Interviewer: The target is FAS-associated death domain protein, with this sequence: MDPFLLLLHSVSTGLSSSELTELKFLCQSRVGKRKLERVQSGLDLFSVLLEQNELSSEHTVLLRELLVSLRRQDLLRRLDDFEAGAAGGAAPEERDLRAAFDIICDNVGKDWRRLARQLKVSDAKIDAIEEKYPRNLAEQVRESLRVWRNSRKEDAAVSHLVGALRACRLNLVADLVEEDQQARARQSQSERGGDPAPLESRNLNAPTSRASS

The starting nanobody, numbered sequentially along its chain, is: QVQLVESGGGLVQAGGSLRLSCAASGRTDSVDSMGWYRQAPGKQRELVAAISREGTPYYGDFVKGRFTISRGNAKNTVYLQMNSLSVEDTAVYYCAATRPTPSSFLGVMLGEGDYWGQGTQVTVSS

Co-folded model of the target and the binder:
């Protein structure tokens, strides 16, 4: 079963009827009133959001915002686990971006607002991130990078992050990111001979895919 | 009283392409979201792609940009363009559809189709 669909089913099962009512209220600006009146479960709501492109396996920001509003840390943890697993199974470029994000999150500190501006994240979004995650610097940084990555899509590259870091005079952080990328490139080159090693599934407790690959 | 009929399956060399079609007949006003599933011998049936009535697609993880689902103008036909095929794509491919409900789109993705076709064989030779 697709991990994203399992996530949506799990979250829907975890919602109370009062929580669903609150979610329907929060989604009024995104979903027409007549469609919302027909929603009777989390699956109904998620199906409508998927159909409208407000939610996807690559764009889970709305789901996170909704779960934060419900104060459901247990469901937020399930979303975190999904996002970590999706990053782990991502293409090499996505793995490289995640590694760079981890380094930046650990090292940029309060300078994240300057970095986000250099990455063309709007001031309105920067302010919203800070208010959404008060006193949670790590999440503020990660969310700002996620916003940047989502706006750039295929064009999101580690070289852009390094360039922005140096433009902000965060040269030590830029050096750490570059050194890590060079180490990954050397390791990748040495592993590409003839036979690549079989990819190990990180989700061994349930088959991630039963289809042939 | 909706029947789904698949066509376009067959034998293709690895790296090749096939285009599957699925036509709904009967009470086609009872057809909302549609999709494609596949099942290889000894494996569980898995989602290939789904498409909403309004044309929003969703793809299974293994597709990785190789397949494209689309829908005909009358909305009772769905297509699956399959490119860069490999031997791992060898399976019986099934068409599925759901009735108009708020969860129609997610329902077809979860394997909860109200209507299923008989399947068409796709065989990829190396």
């Amino acid at each position: 079963m697709d991990p994203f669909l399992l996530l949506l089913h799990s979250v829907s099962t975890g919602l109370s009827s009062s929580e669903l009512t609150e979610l329907k209220f929060l989604c009024q600006s995104r979903v027409g009133k007549r469609k919302l009146e027909r929603v009777q479960s989390g699956l109904d709501l998620f199906s409508v959001l998927l159909e409208q492109n407000e939610l996807s396996s690559e764009h889970t920001v709305l789901l996170r915002e909704l779960l934060v509003s419900l104060r459901r840390q247990d469901l937020l943890r399930r979303l975190d686990d999904f996002e970590a697993g999706a990053a782990g199974g991502a293409a090499p470029e996505e793995r490289d971006l995640r590694a760079a994000f981890d380094i930046i999150c650990d090292n940029v500190g309060k300078d994240w607002r300057r970095l986000a501006r250099q990455l063309k994240v709007s001031d309105a979004k920067i302010d919203a991130i800070e208010e959404k995650y008060p006193r949670n610097l790590a999440e503020q940084v990660r969310e700002s990078l996620r916003v940047w990555r989502n706006s750039r899509k295929e064009d999101a590259a580690v070289s852009h992050l390094v360039g922005a870091l140096r433009a902000c005079r965060l040269n030590l952080v830029a050096d750490l990111v570059e050194e890590d990328q060079q180490a990954r490139a050397r390791q990748s080159q040495s592993e590409r001979g003839g036979d690549p090693a079989p990819l190990e599934s990180r989700n061994l407790n349930a088959p991630t895919s039963r289809a042939s690959s | 009283q909706v029947q789904l009929v698949e066509s376009g399956g067959g034998l293709v060399q690895a790296g090749g392409s096939l285009r599957l079609s699925c036509a709904a007949s009967g009470r086609t006003d009872s057809v909302d979201s549609m999709g494609w599933y596949r099942q290889a011998p000894g494996k569980q049936r898995e989602l290939v792609a789904a498409i909403s009535r309004e044309g929003t697609p969703y793809y299974g993880d293994f597709v990785k940009g190789r397949f494209t689902i689309s829908r005909g103008n009358a909305k009772n036909t769905v297509y699956l363009q399959m490119n860069s095929l490999s031997v791992e794509d060898t399976a019986v491919y099934y068409c599925a559809a759901t009735r108009p409900t708020p969860s129609s789109f997610l329902g077809v993705m979860l394997g909860e189709g109200d209507y299923w076709g008989q399947g068409t064989q796709v065989t990829v030779s190396s």

All structures and binding outcomes here are computed, not measured.

The first variant puts serine in place of Arg53 and valine in place of Thr56, in the binder's CDR2. What happens?

Designer: Arg53 only grazes target Glu51, while Thr56 rests against that residue and hydrogen-bonds to its backbone. Predicted binding is essentially unchanged, so the starting sequence remains the working design. Ser53 makes no steady contact, and Val56 keeps the packing without the hydrogen bond. The binder shifts and its Glu54 gains a salt bridge to target Lys35, which may compensate.

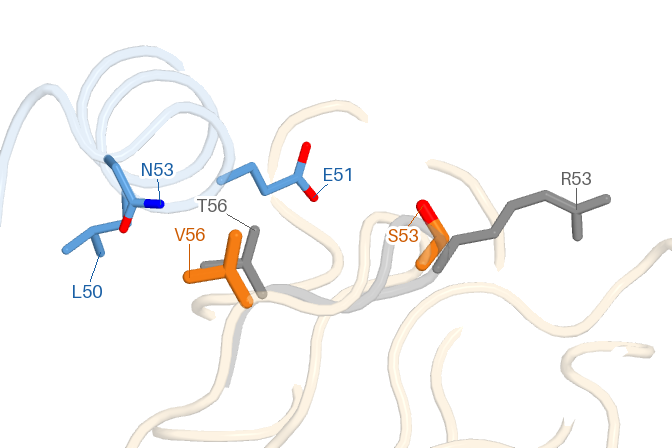
Serine in place of Arg53 and valine in place of Thr56, with old side chains gray, new ones orange, and target Leu50, Glu51 and Asn53 blue. Each close-up shows one of several predicted models, with close polar atoms joined by dashes; the text goes by what most predictions agree on, which may be fewer bonds.

Interviewer: What about isoleucine in place of Tyr58 in CDR2, with histidine in place of Met109 in CDR3?

Designer: Both original residues lie against target Leu5, and Tyr58 also hydrogen-bonds to target Asp2. Predicted affinity falls sharply, and the complex cannot be modelled with confidence. Isoleucine cannot make that bond and histidine is more polar than methionine, so either could be responsible.

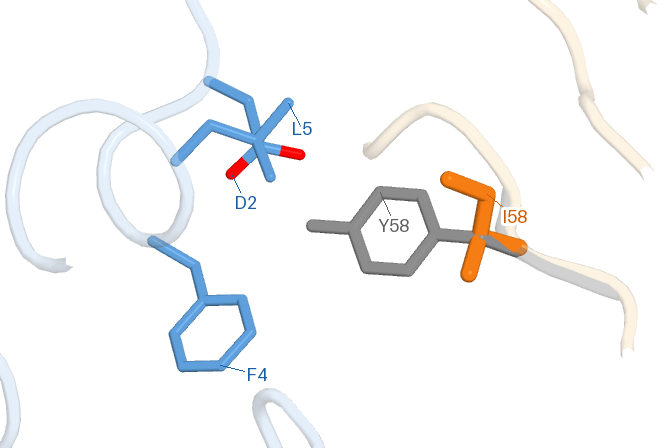
Isoleucine in place of Tyr58, overlaid on the earlier pose near target Asp2, Phe4 and Leu5.

Interviewer: And histidine in place of Leu106 with isoleucine in place of Leu110, both in CDR3?

Designer: Leu106 nestles against target Leu43 and Ser47, its backbone hydrogen-bonding to the serine, and Leu110 touches target Leu5. This is a far poorer predicted binder, with no reliable placement. A polar ring may suit that largely hydrophobic surface badly, though this variant cannot separate the changes.

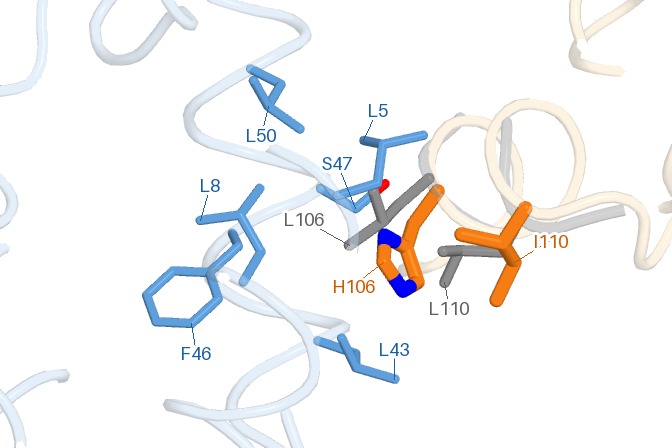
Histidine in place of Leu106 and isoleucine in place of Leu110, overlaid on the earlier pose near target Leu5, Leu43 and Ser47.

Interviewer: How does methionine in place of Phe105 fare?

Designer: This CDR3 ring lies across target Leu50 and Glu51, and its backbone bonds to target Ser47. Predicted binding is reduced. Methionine keeps the bond and the Glu51 contact but loses Leu50, and binder Tyr58 slips off target Leu5. New CDR2 contacts do not make up the difference, which suggests a flat ring fits better than a flexible chain.

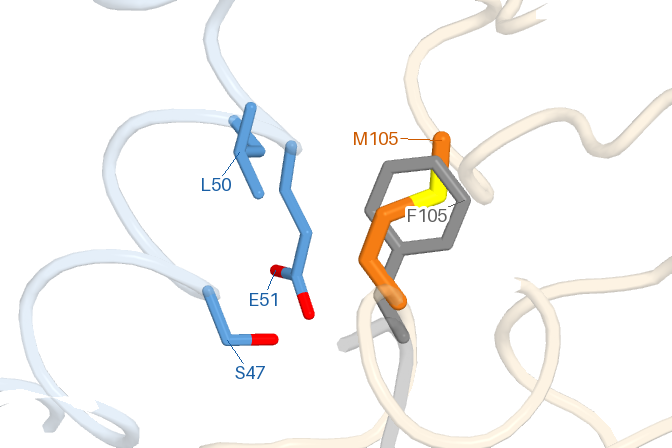
Methionine in place of Phe105, beside target Ser47, Leu50 and Glu51.

Interviewer: What does tyrosine in place of Ser52 do?

Designer: Ser52, in CDR2, sits against target Glu51. The predicted loss is large, and no dependable bound arrangement emerges. There may simply be too little room for an aromatic ring.

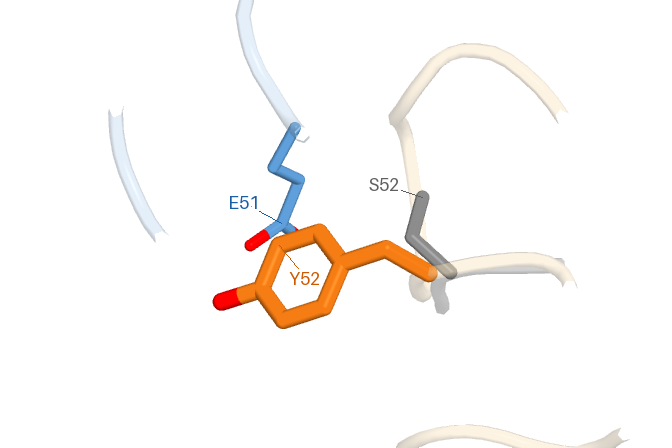
Tyrosine in place of Ser52, overlaid on the earlier pose near target Glu51.

Interviewer: Suppose asparagine in place of Thr56 accompanies methionine in place of Phe105?

Designer: Both original residues touch target Glu51, and Phe105 also reaches target Leu50. The variant underperforms in silico. Asn56 keeps the bond to the Glu51 backbone and meets target Asn53, but Met105 again misses Leu50. The result resembles methionine alone, so asparagine offers no evident rescue.

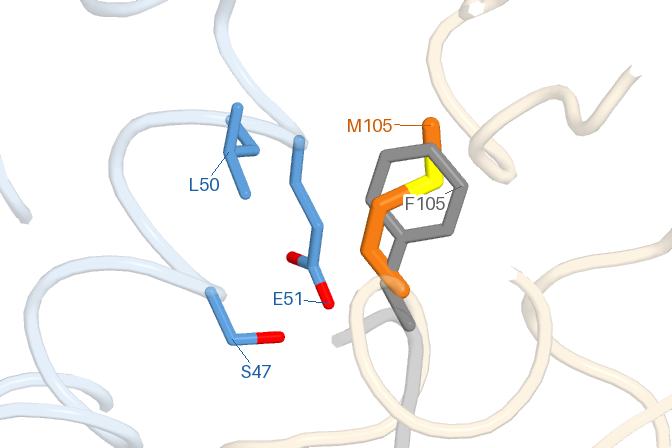
Methionine in place of Phe105, with target Ser47, Leu50 and Glu51.

Interviewer: What about leucine in place of Ser103, in CDR3?

Designer: Ser103 touches target Asp44 and hydrogen-bonds to it. Predicted affinity stays about level, and the change is not kept. Leucine trades that bond for contact with target Leu43. As the binder shifts, its Tyr58 and Leu110 leave target Leu5 while contacts form elsewhere, so gains and losses may cancel.

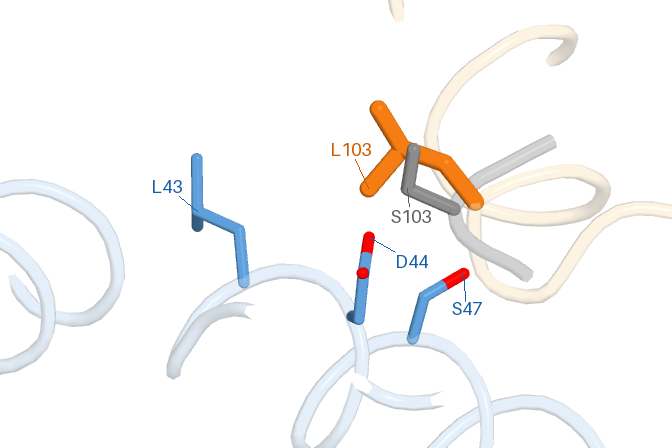
Leucine in place of Ser103, beside target Leu43, Asp44 and Ser47.

Interviewer: And aspartate in place of its neighbour, Pro102?

Designer: The proline leans on target Arg38 and Asp44, with a backbone bond to target Ser47. Predicted binding is greatly reduced, and the binder's position becomes uncertain. Aspartate could repel Asp44, and removing proline may also loosen the loop.

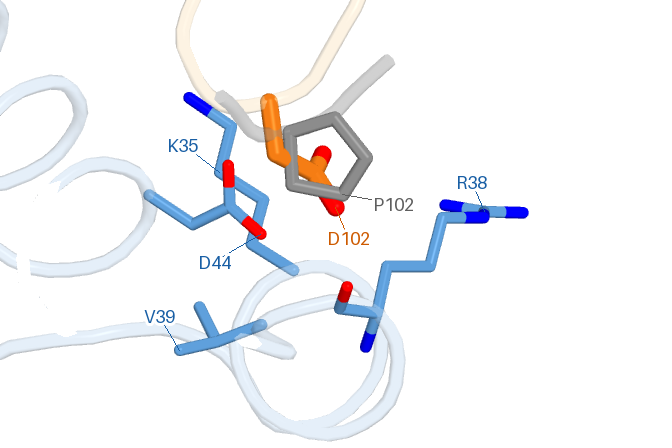
Aspartate in place of Pro102, near target Lys35, Arg38, Val39 and Asp44.

Interviewer: What happens with isoleucine in place of Leu110 on its own?

Designer: Leu110 contacts target Leu5. Predicted affinity falls. Isoleucine still reaches Leu5, but the binder shifts, perhaps because branching nearer the backbone fits less well. The loss is milder than when histidine replaced Leu106 as well, suggesting that histidine did additional harm.

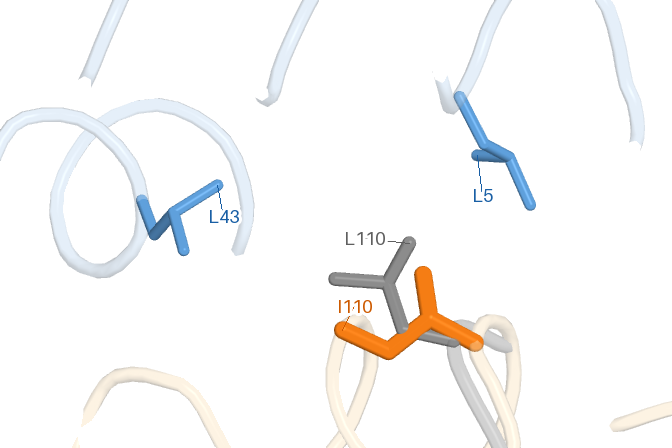
Isoleucine in place of Leu110, beside target Leu5 and Leu43.

Interviewer: How about histidine in place of Tyr58?

Designer: Tyr58 links target Asp2 and Leu5. The variant is a much poorer predicted binder and yields no trustworthy complex. Histidine is aromatic and can hydrogen-bond, but it may be too short to serve both partners.

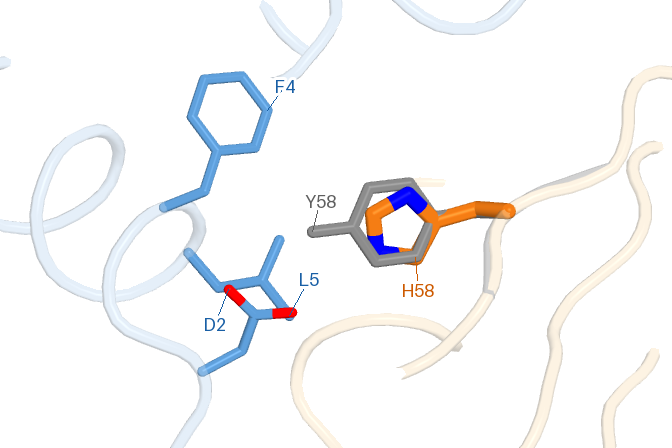
Histidine in place of Tyr58, overlaid on the earlier pose near target Asp2, Phe4 and Leu5.

Interviewer: And tyrosine in place of Phe105?

Designer: Phe105 covers target Leu50 and Glu51 and bonds through its backbone to target Ser47. Predicted affinity rises, and this becomes the working design. Tyrosine keeps those contacts while the binder resettles: Ser52 hydrogen-bonds to target Glu51, the Ser103 backbone bonds to target Asp44, and Leu106 reaches target Phe46. The new hydroxyl has no evident partner, so the benefit may come from this closer overall fit.

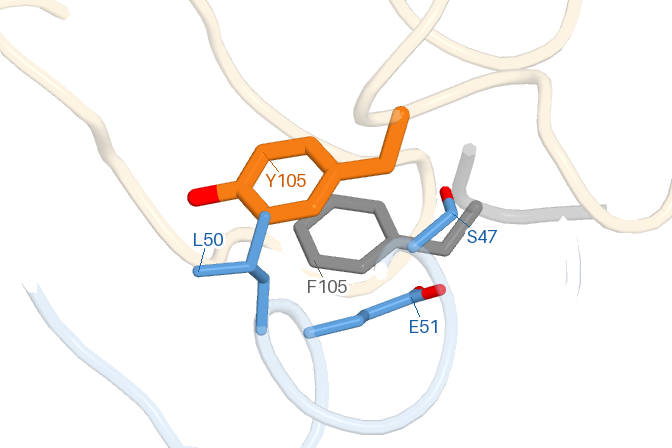
Tyrosine in place of Phe105, beside target Ser47, Leu50 and Glu51.

Interviewer: From there, what do histidine in place of Tyr59 and leucine in place of Met109 do?

Designer: Tyr59, in CDR2, has no lasting target contact, and Met109 touches target Leu5. The pair outperforms the working design in silico, and both are carried forward. His59 also makes no steady contact, Leu109 keeps Leu5, and binder Tyr58 and Leu110 lose some packing. The contacts do not explain the gain. Leucine's lower flexibility might help, but neither change is isolated.

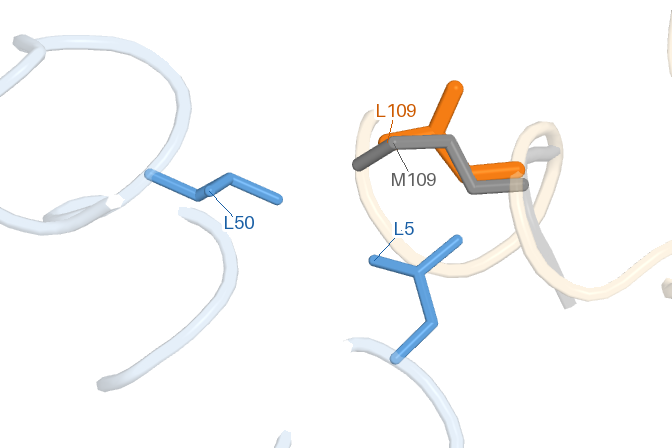
Leucine in place of Met109, near target Leu5 and Leu50.

Interviewer: What about serine in place of Glu54 with isoleucine in place of Leu106?

Designer: Glu54, in CDR2, only brushes target Glu51, whereas Leu106 now sits among target Leu43, Phe46 and Ser47. There is a large predicted loss, with no convincing placement. Reshaping the well-engaged leucine seems the likelier cause, though Ser54 could contribute.

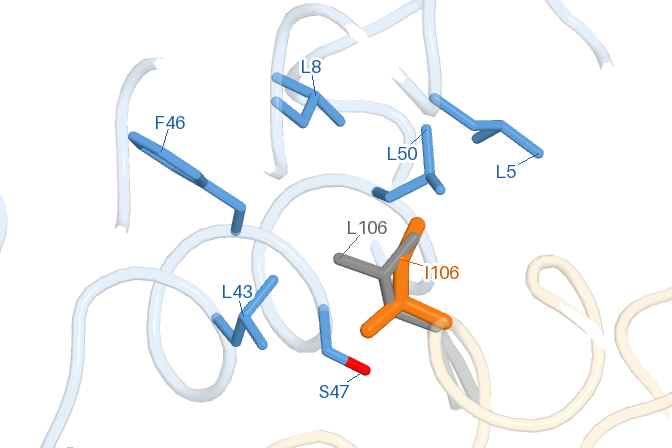
Isoleucine in place of Leu106, overlaid on the earlier pose near target Leu43, Phe46 and Ser47.

Interviewer: And isoleucine in place of Leu106 with leucine in place of Gly107?

Designer: Leu106 has that same packing plus its backbone bond to target Ser47, while neighbouring Gly107 makes no steady contact. Predicted binding is reduced. Ile106 touches target Leu5, Leu43 and Ser47, and Leu107 also meets Leu43. However, the bond to Ser47 and the contact with target Phe46 are gone, which may outweigh the additions.

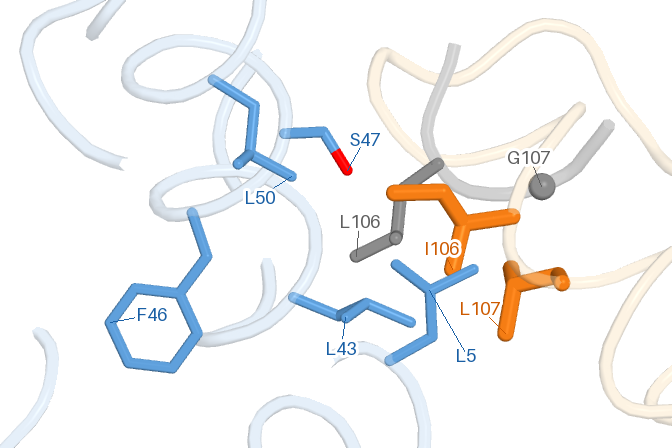
Isoleucine in place of Leu106 and leucine in place of Gly107, near target Leu5, Leu43, Phe46 and Ser47.

Interviewer: What if leucine in place of Gly107 comes with tyrosine in place of His59?

Designer: Neither outgoing residue holds a steady target contact. Predicted binding is improved, and both changes enter the working design, restoring the original Tyr59. That tyrosine still has no stable partner, Leu107 just grazes target Leu43, and a shift costs binder Tyr105 its backbone bond to target Ser47. These contacts offer little explanation, though replacing glycine might steady CDR3. Since Leu107 is tolerated here, Ile106 probably drove the previous loss.

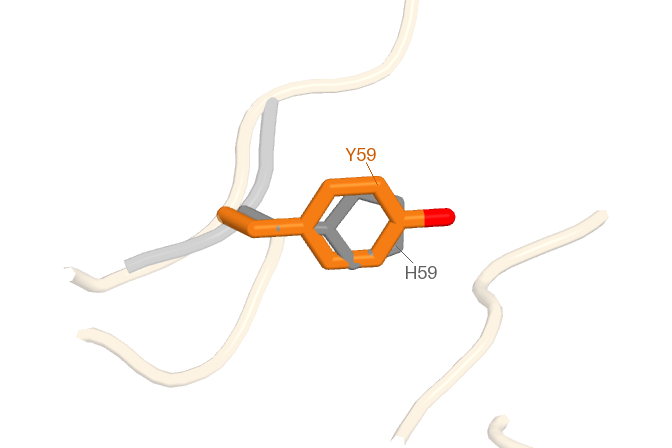
Tyrosine in place of His59, with the old binder overlaid on the new pose and no target residue near enough to draw.

Interviewer: How does phenylalanine in place of Leu110 fare?

Designer: Leu110 now rests on target Leu5 and His9. Predicted affinity falls steeply. The ring keeps both and adds target Met1 and Leu6, but the binder moves, and its Ser52 and Thr56 lose hold of target Glu51. The extra bulk seems to lever CDR2 away, so more local contact need not mean a better interface.

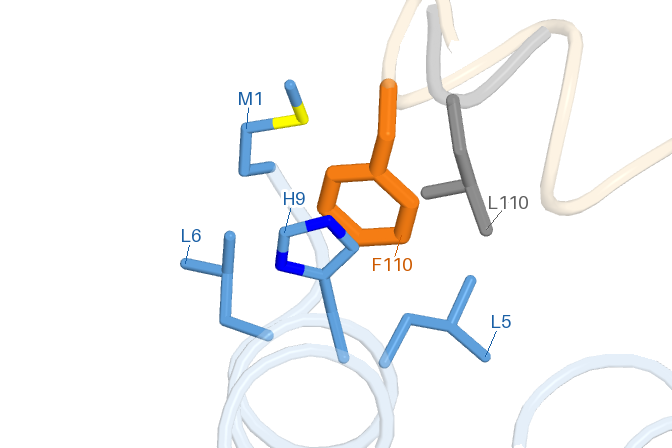
Phenylalanine in place of Leu110, with the old binder overlaid on the new pose near target Met1, Leu5, Leu6 and His9.

Interviewer: And isoleucine in place of Tyr58 by itself?

Designer: In the working design, Tyr58 bonds to target Asp2 and lies on target Leu5. The variant underperforms badly in silico, leaving no confidently modelled complex. Together with the histidine result, this suggests the position needs tyrosine's combination of ring and far-reaching hydroxyl.

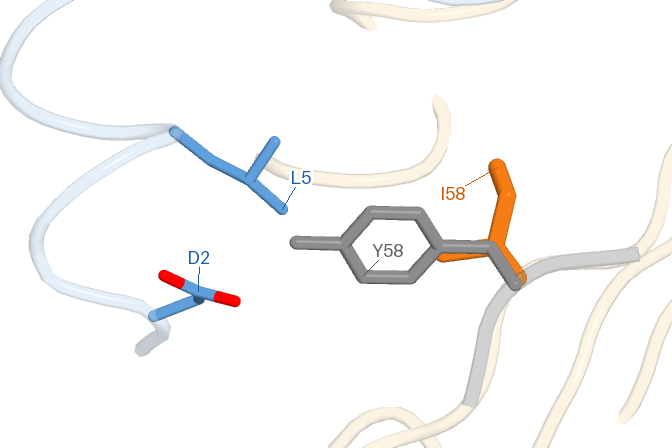
Isoleucine in place of Tyr58, overlaid on the earlier pose near target Asp2 and Leu5.

Interviewer: Which design comes out best overall?

Designer: The one with tyrosine in place of Phe105, leucine in place of Gly107 and leucine in place of Met109. It is a far better predicted binder than the start, with a confidently modelled interface.

Its sequence is: QVQLVESGGGLVQAGGSLRLSCAASGRTDSVDSMGWYRQAPGKQRELVAAISREGTPYYGDFVKGRFTISRGNAKNTVYLQMNSLSVEDTAVYYCAATRPTPSSYLLVLLGEGDYWGQGTQVTVSS

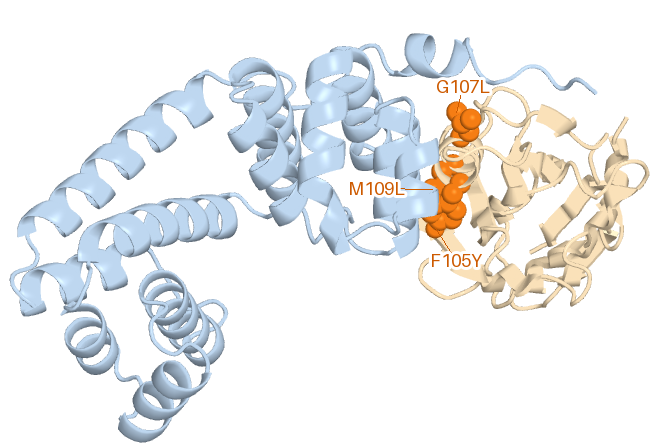
The whole final complex, with the target pale blue, the binder pale orange and side chains that differ from the start as orange spheres.

Interviewer: So what does this target want from a binder?

Designer: The predictions favor a closely fitted, largely hydrophobic CDR3. That means an aromatic ring at 105, preferably tyrosine, over target Leu50 and Glu51, leucine at 106 against target Leu43, Phe46 and Ser47, and leucine at 110 on target Leu5 and His9. Leucines at 107 and 109 belong to the best design, though each arrived with another change. Proline suits 102, beside target Arg38 and Asp44, while 103 accepts serine or leucine.

In CDR2, they favor tyrosine at 58 to span target Asp2 and Leu5, and a small hydrogen-bonding residue at 52 beside target Glu51. Binder positions 53 and 56 appear more forgiving.

They argue against bulk at 52, aspartate at 102, methionine at 105, isoleucine or phenylalanine at 110 and, on the evidence of paired changes, histidine or isoleucine at 106. On this surface, side-chain shape appears to matter as much as hydrophobicity.